# Designing a minibinder against an HTH LytTR-type domain

The target is an HTH LytTR-type domain-containing protein from Ignavibacteria.

Target sequence: MTDLKRPEKAEILKHISDQIVSLNKYLFVKVDFSTVKVSIDEIKYIEGLKDYIKIYANEKFLITKSTIKHAESRLPVELFARVHKSYIISIDKIEYNHIFIRQKKIPIGMQFRDSFYEKINHLRL

Starting binder sequence: QLTVEEVKEKIEKSKGKGYRFDLDDDGDGPAVIIRQRKTGAYLFILRDEDNEEVSRVFVPKANLDENLKIVLKNAEILRQ

In silico complex, binder last:
Amino acid sequence: MTDLKRPEKAEILKHISDQIVSLNKYLFVKVDFSTVKVSIDEIKYIEGLKDYIKIYANEKFLITKSTIKHAESRLPVELFARVHKSYIISIDKIEYNHIFIRQKKIPIGMQFRDSFYEKINHLRL
Amino acid sequence: QLTVEEVKEKIEKSKGKGYRFDLDDDGDGPAVIIRQRKTGAYLFILRDEDNEEVSRVFVPKANLDENLKIVLKNAEILRQ
């Protein structure tokens, strides 16, 4: 084992880091026959529609066949909250007592209230 | 080389303290430390040959398998 192999190990470590960072910054969503890359920090909220979900990112939305439960499992729990059987929101988009995202008021379902407020408790002033 | 499932078992057995996955055969080379947080998500901490942290990434629970495949594939390249 020689010091001449250090640059190779560092390059592989950087490659791992870049790949992992890239993979976890984005959600890959099947839309019709295409796969669309969506930046997680662009997601405002997700709405459930029977067998489909609408992912609202920036000023547009994507529709994909999935469940709210599956979508919830693919999002960082520190950044997103399930607030209703049909809604997941980005936490930094919340106004207290009701949630406005792109002029839409999103309800907080009664069975989700306790877990939602527990999750944001560390953000209270 | 360990499989994705074997690594997942080692992470679970660490009980949140973290599992060190060595990227080469030396045991004191570069590594990825993987801890499951209380939230259920994972923390990947990348350490270089001098045991210095070069990166840390939060990985959602559902993404664990895909991220472990990246680690294992690159470890295989480094070891050959």

All structures and binding effects described here are predicted by computation, and none has been measured in a laboratory.

## Strand 4, helix 2 and the loop between them

The first design makes the mutations S55Y/A62G/N63F in the starting binder, its parent. Ser55, on strand 4, hydrogen-bonds to target Ser17. In the following loop, Ala62 has no consistent partner and Asn63 hydrogen-bonds to target Asn24.

The design ranks lower and is set aside. It cannot be placed reliably on the target, so there are no new contacts to explain the result. Exchanging small polar groups for rings could cost hydrogen bonds or cause crowding, but no single mutation can be blamed.

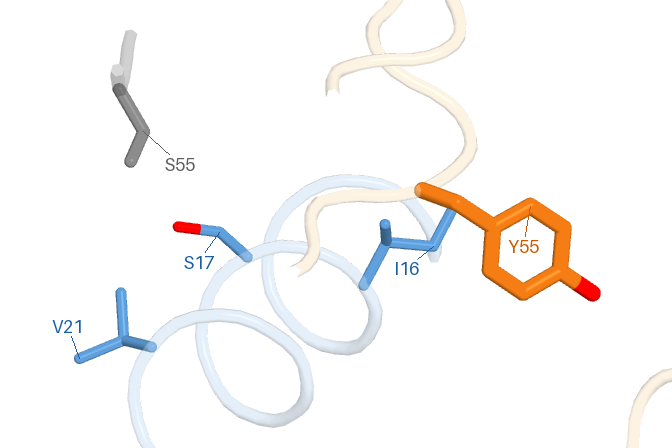
S55Y laid onto the parent's pose near target Ile16, Ser17 and Val21, with the old side chain gray, the new one orange and target residues blue. In every panel, a dashed line is a polar contact in that particular model; only those that persist from model to model count as bonds in the text.

A62G/N74Y pairs the same loop mutation with one on helix 2, where binder Asn74 rests against target Ile16 and hydrogen-bonds to Gln19.

Predicted binding is improved, and this design becomes the parent. Tyr74 keeps the hydrogen bond while spreading across target Ile12, His15, Ile16 and Gln19. A broad ring with a polar tip plausibly suits this partly hydrophobic, partly polar helix face. Gly62 makes no lasting contact, although its backbone freedom may contribute.

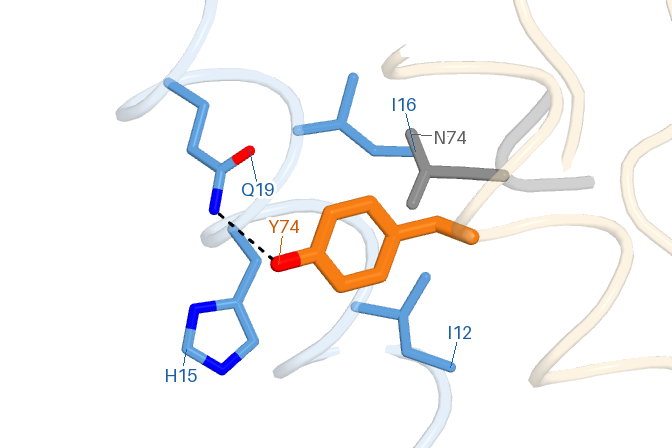
N74Y beside target Ile12, His15, Ile16 and Gln19.

E66D/Y74I replaces that tyrosine with isoleucine and shortens binder Glu66, a helix 2 residue that only grazes target Leu23.

The pair is predicted to impair binding severely, so the parent stays. No dependable pose emerges. Isoleucine cannot hydrogen-bond through its side chain, and aspartate is less suited to helices than glutamate, so either mutation could be responsible.

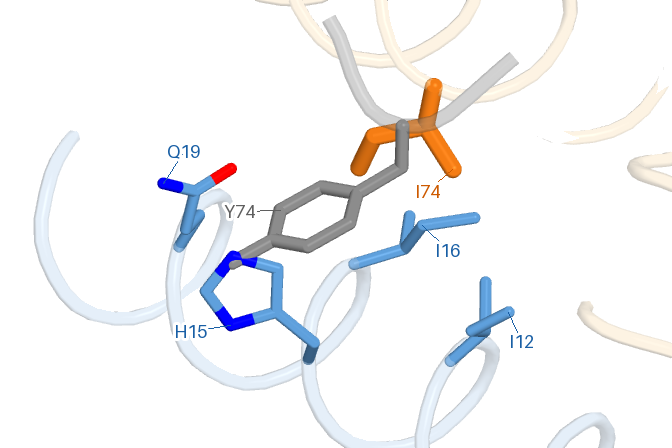
Y74I with target Ile12, His15, Ile16 and Gln19.

In N67H/Y74L, leucine takes the tyrosine's place over the target helix. Histidine replaces binder Asn67, which lies against target Ile20 and hydrogen-bonds to Asn24.

This design ranks lower than the parent. His67 preserves the asparagine's contacts, adding a hydrogen bond to the backbone of target Ile20 and packing against target Leu23. Leu74, however, reaches only target Ile16. The lost coverage and the lost bond to Gln19 probably outweigh what histidine adds.

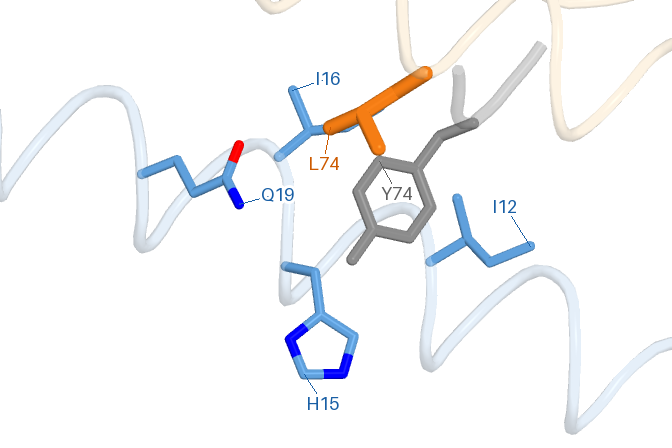
Y74L against the target patch of Ile12, His15, Ile16 and Gln19.

N67T/Y74N changes the same two binder residues, putting threonine by target Ile20 and Asn24 and restoring the original asparagine at position 74.

Predicted binding is essentially unchanged, and the parent is kept. Thr67 touches target Ile20 without bonding to Asn24, while binder Asn74 again contacts target Ile16 and hydrogen-bonds to Gln19. Tyrosine is therefore replaceable in this setting. A suitable polar group may matter as much as ring size, though the contacts do not explain why less packing costs so little.

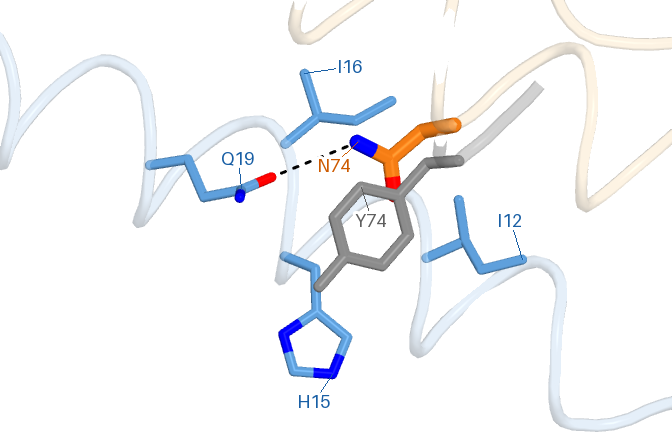
Y74N facing target Ile12, His15, Ile16 and Gln19.

## The end of helix 2 and the outer loops

N63V/L78F alters residues at opposite ends of helix 2. In the parent, loop residue Asn63 hydrogen-bonds to target Asn24 and Arg74, and Leu78 sits against target Lys9 and Ile12.

The design ranks about level with the parent and is not adopted. Val63 merely brushes target Asn24. Phe78 keeps the leucine's partners and adds a hydrogen bond from its backbone to target Arg6, but the salt bridge from binder Asp24 to target Lys9 disappears. Gains and losses may roughly cancel.

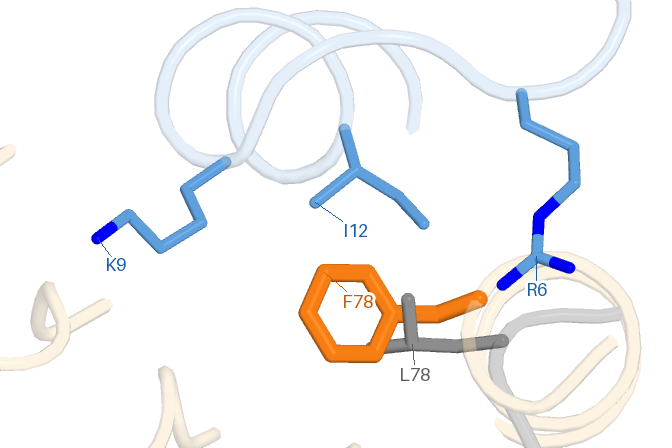
L78F near target Arg6, Lys9 and Ile12.

T39A/K73E trims binder Thr39, a loop residue touching target Glu72 and Ser73, and reverses the charge of binder Lys73, which has only a marginal contact with target Gln19.

Predicted binding is reduced. Ala39 scarcely reaches target Ser73, and Glu73 finds no stable partner. Lost loop packing is a reasonable explanation, although the charge reversal may also matter.

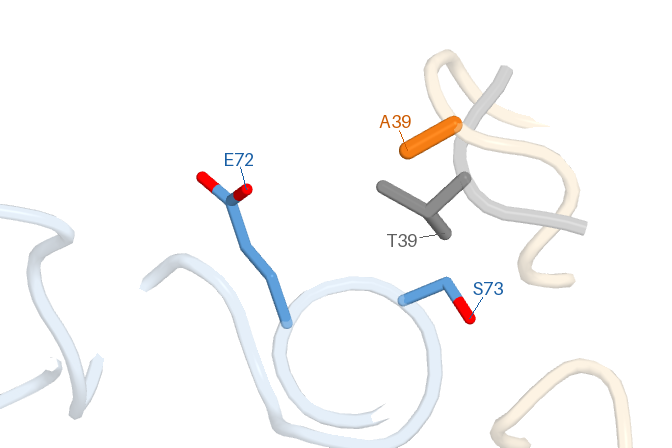
T39A beside target Glu72 and Ser73.

D48F/E66I makes two acidic binder residues hydrophobic. Both are peripheral: Asp48, in a loop, skims target Leu13, and Glu66 skims target Leu23.

This design ranks far lower. Its placement on the target is uncertain, so contacts offer no explanation. Hydrophobic side chains generally help when they can be buried, and these positions may be too exposed.

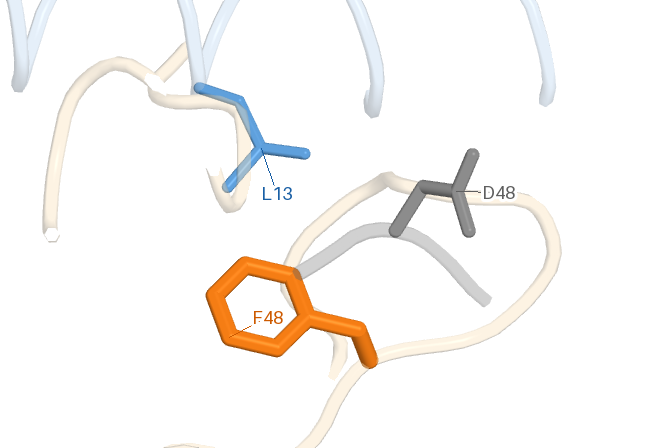
D48F laid onto the parent's pose near target Leu13.

D48F/Y74L combines the same loop substitution with replacement of Tyr74, the ring covering target Ile12, His15, Ile16 and Gln19.

Predicted binding is again sharply reduced, with no trustworthy pose. Each mutation has now appeared in two lower-ranking designs, which casts suspicion on both without separating their effects.

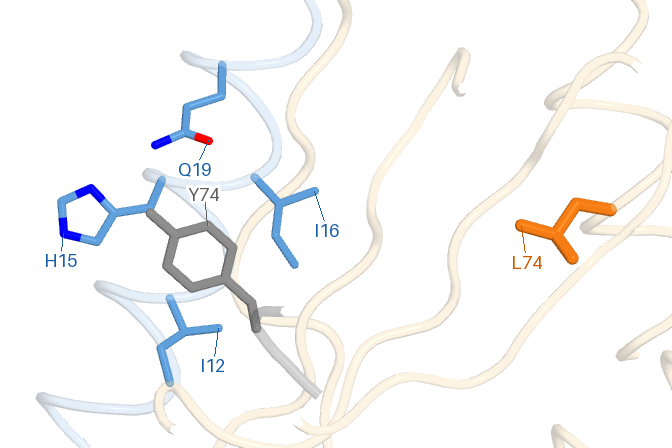
Y74L overlaid on the parent's pose with target Ile12, His15, Ile16 and Gln19.

## Strand 4 and the loop facing target Arg74

S55Y/F58P puts a ring at one position on strand 4 and removes an aromatic side chain from another. In this parent, Ser55 is only just in contact with target Ser17, while Phe58 lies against target Arg74, Leu75 and Pro76.

The design ranks far higher and becomes the parent, carrying A62G/N74Y with it. Tyr55 covers target Leu13, Lys14 and Ser17, whereas Pro58 only grazes Asn24. Elsewhere, binder Arg37 forms a salt bridge with target Glu78, Thr39 meets target Val77, and Pro60 meets target Leu75.

The tyrosine may supply useful packing while proline lets the neighboring loops settle differently. S55Y was also in the first, lower-ranking design, so any benefit seems to depend on its surroundings.

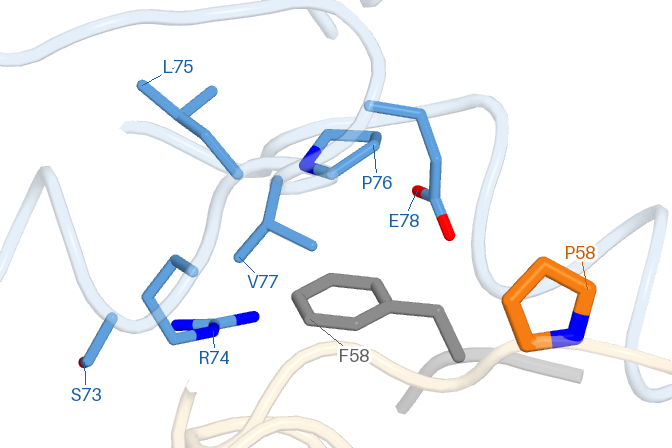
F58P beside the target stretch from Ser73 to Glu78.

E49A/N63F removes two polar loop side chains. Binder Glu49 leans on target Lys9, and Asn63 hydrogen-bonds to target Asn24 and Arg74 while also packing against the arginine.

Together they are predicted to impair binding. Ala49 loses touch with the target. Phe63 trades the hydrogen bonds for packing against target Leu27 and Arg74, and new links appear nearby: the backbones of binder Pro58 and Gly62 bond to target Asn24 and Arg74, respectively, and Glu66 forms a salt bridge with that arginine. Removing an acid near target Lys9, along with losing the bond from binder Asn67 to Asn24, may outweigh these gains.

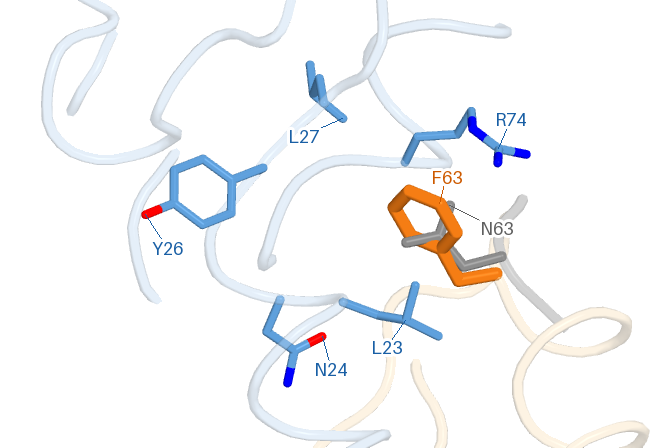
N63F among target Leu23, Asn24, Tyr26, Leu27 and Arg74.

N63F/E66D again replaces the hydrogen-bonding Asn63, this time also shortening Glu66 at the fringe of target Leu23.

Predicted binding is greatly reduced. Phe63 has the same partners as before, the new backbone hydrogen bonds recur, and Asp66 forms a salt bridge with target Arg74. These contacts do not account for the drop. Both designs containing E66D rank far lower, consistent with a cost for aspartate in this helix.

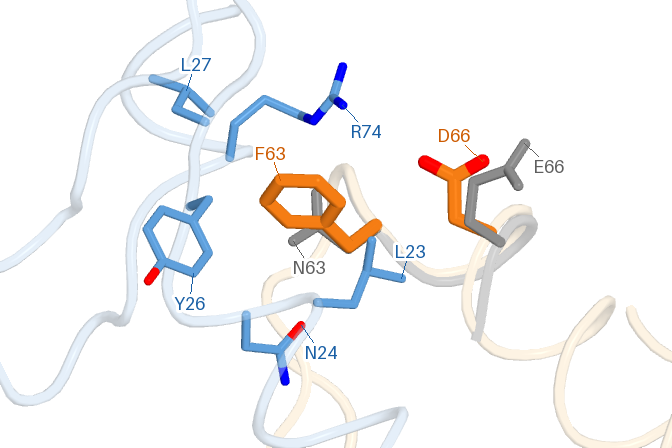
N63F/E66D with target Leu23, Asn24, Tyr26, Leu27 and Arg74.

E49Q/G62E neutralizes the binder glutamate beside target Lys9 and adds a side chain to Gly62, whose backbone hydrogen-bonds to that of target Ser73.

The design ranks far lower, and its binding pose is unresolved. Glycine permits backbone angles that other residues resist, so glutamate may distort the loop. The missing charge at position 49 could contribute too.

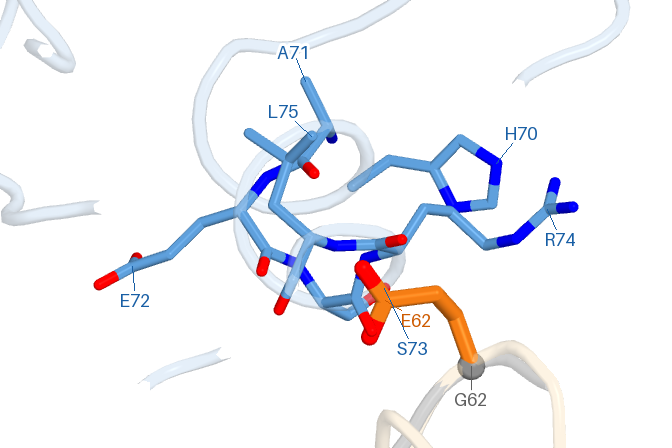
G62E laid onto the parent's pose along target His70 to Leu75.

R47A/P60L changes binder Arg47, on strand 3 at the edge of target Leu13, and Pro60, a loop residue nestled against target Asn24, Arg74 and Leu75.

These mutations are predicted to impair binding strongly. Ala47 remains peripheral. Leu60 touches target Asn24, Leu75 and Pro76 and bonds to Asn24 through its backbone, but binder Lys61 loses its backbone hydrogen bond to target Ser73, and Ile70 leaves target Leu23. Proline's rigidity may hold the loop in register, although Arg47 could also matter to the binder's own fold.

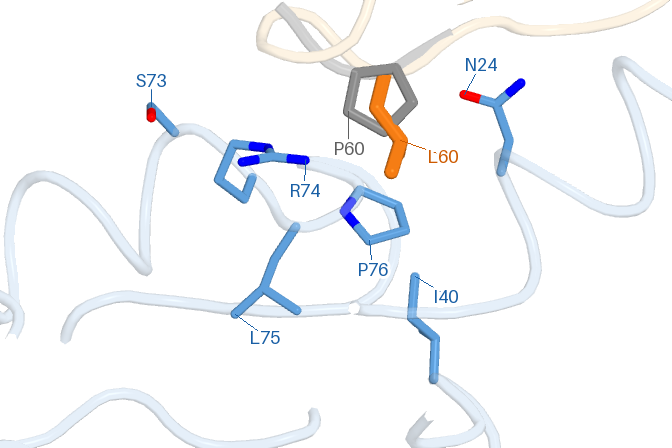
P60L among target Asn24, Ile40, Ser73, Arg74, Leu75 and Pro76.

## Along the target helix from Lys9 to Asn24

N63W/Y74T enlarges the binder residue that bonds to target Asn24 and Arg74 and shrinks the one covering the patch around target Ile16.

Predicted binding is much reduced, and no reliable arrangement of the complex is found. Tryptophan may crowd the loop, while threonine is short and a poor helix former, but neither idea can be checked against contacts.

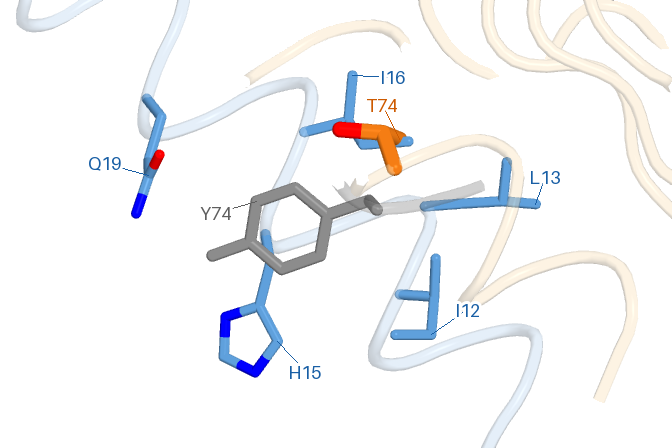
Y74T placed on the parent's pose near target Ile12, Leu13, His15, Ile16 and Gln19.

P30E/E49A/N63F repeats the earlier replacements of Glu49 and Asn63 and adds one at binder Pro30, a loop residue resting on target Lys9 and Leu13.

This combination ranks lower than the parent. Glu30 keeps the proline's partners and makes a salt bridge with Lys9, Ala49 is disengaged, and Phe63 again meets target Leu27 and Arg74. An acid at position 30 apparently cannot make up for the other mutations.

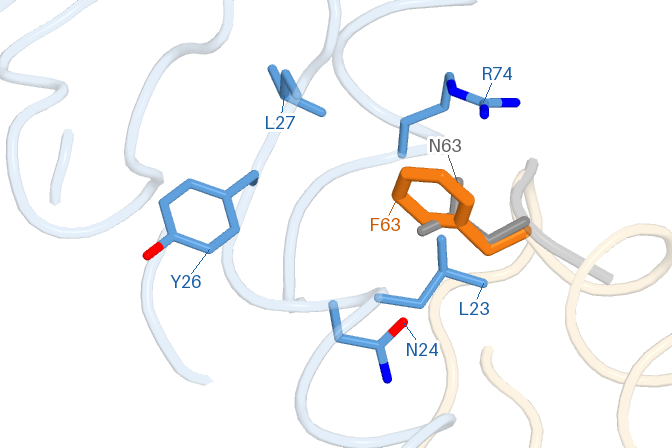
N63F beside target Leu23, Asn24, Tyr26, Leu27 and Arg74.

G62A/Y74D restores alanine where the binder backbone bonds to target Ser73 and substitutes aspartate for the ring lying over target Ile12 and Ile16.

The design ranks far lower and has no well-defined pose. A charge beside those isoleucines would probably be costly to bury, and alanine may restrict the loop.

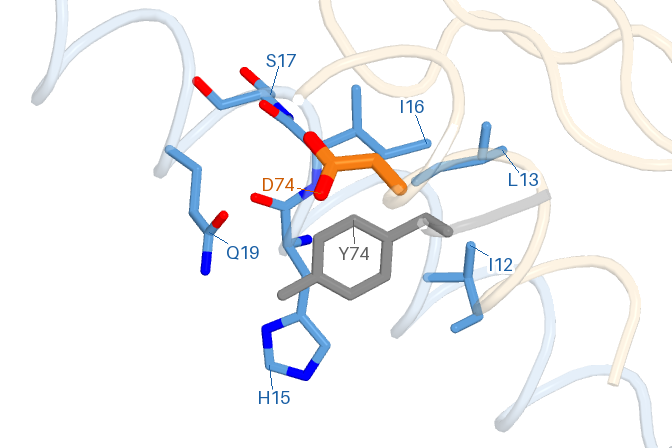
Y74D laid onto the parent's pose with target Ile12, Leu13, His15, Ile16, Ser17 and Gln19.

L46V/N63F/N67R shortens binder Leu46, which reaches from strand 3 to target Leu13, Ile16 and Ser17. It also replaces Asn63, bonded to target Asn24 and Arg74, and Asn67, which touches target Ile20 and bonds to Asn24.

Predicted binding is improved, and all three mutations are kept. Val46 contacts only target Leu13. Phe63 lies against target Leu27 and Arg74, accompanied as before by the backbone hydrogen bonds and the Glu66 salt bridge. Arg67 stretches over target Ile20 and Leu23, hydrogen-bonding to the Leu23 backbone and to Asn24.

Since Phe63 makes the same contacts in lower-ranking designs, the difference probably lies with its companions. Arginine's long stem and polar tip appear well matched to this end of the target helix, but its effect is not separated from that of Val46.

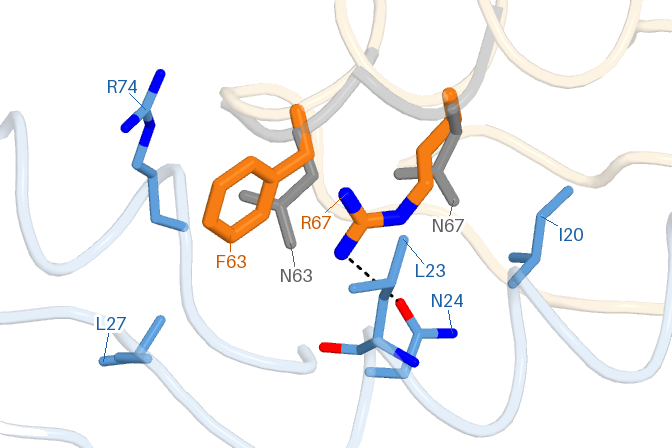
N67R/N63F with target Ile20, Leu23, Asn24, Leu27 and Arg74.

## The whole interface

The best design overall carries L46V/S55Y/F58P/A62G/N63F/N67R/N74Y. It ranks far higher than the starting binder, and its interface is predicted with confidence.

Final binder sequence: QLTVEEVKEKIEKSKGKGYRFDLDDDGDGPAVIIRQRKTGAYLFIVRDEDNEEVYRVPVPKGFLDERLKIVLKYAEILRQ

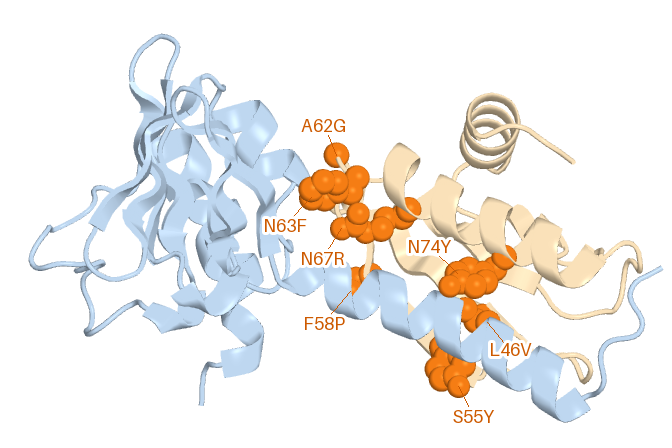
The final complex, with the target pale blue, the binder pale orange and side chains that differ from the start as orange spheres.

The predictions favor a binder that covers the target helix from Ile12 to Asn24 with side chains combining nonpolar surface and polar ends. Binder Tyr74 spans target Ile12, His15 and Ile16 and bonds to Gln19, Tyr55 covers target Leu13, Lys14 and Ser17, and Arg67 reaches target Leu23 and Asn24. Between them, hydrophobic binder residues Phe44, Val57 and Ile70 surround target Ile20.

Near target Ser73 and Arg74, backbone shape appears important. The favored binder has Pro58, Pro60 and Gly62, with Phe63 ranking higher only alongside Val46 and Arg67. Complementary charges line the rim: binder Glu49 pairs with target Arg6 and Lys9, Glu66 with target Arg74, and Arg37 with target Glu78.

The predictions disfavor designs with isoleucine, leucine, threonine or aspartate at binder position 74, aspartate or isoleucine at 66, or phenylalanine at 48, as well as those that give up Thr39, Glu49, Pro60 or Gly62. Every design changes several residues at once, so these preferences are best treated as applying to combinations.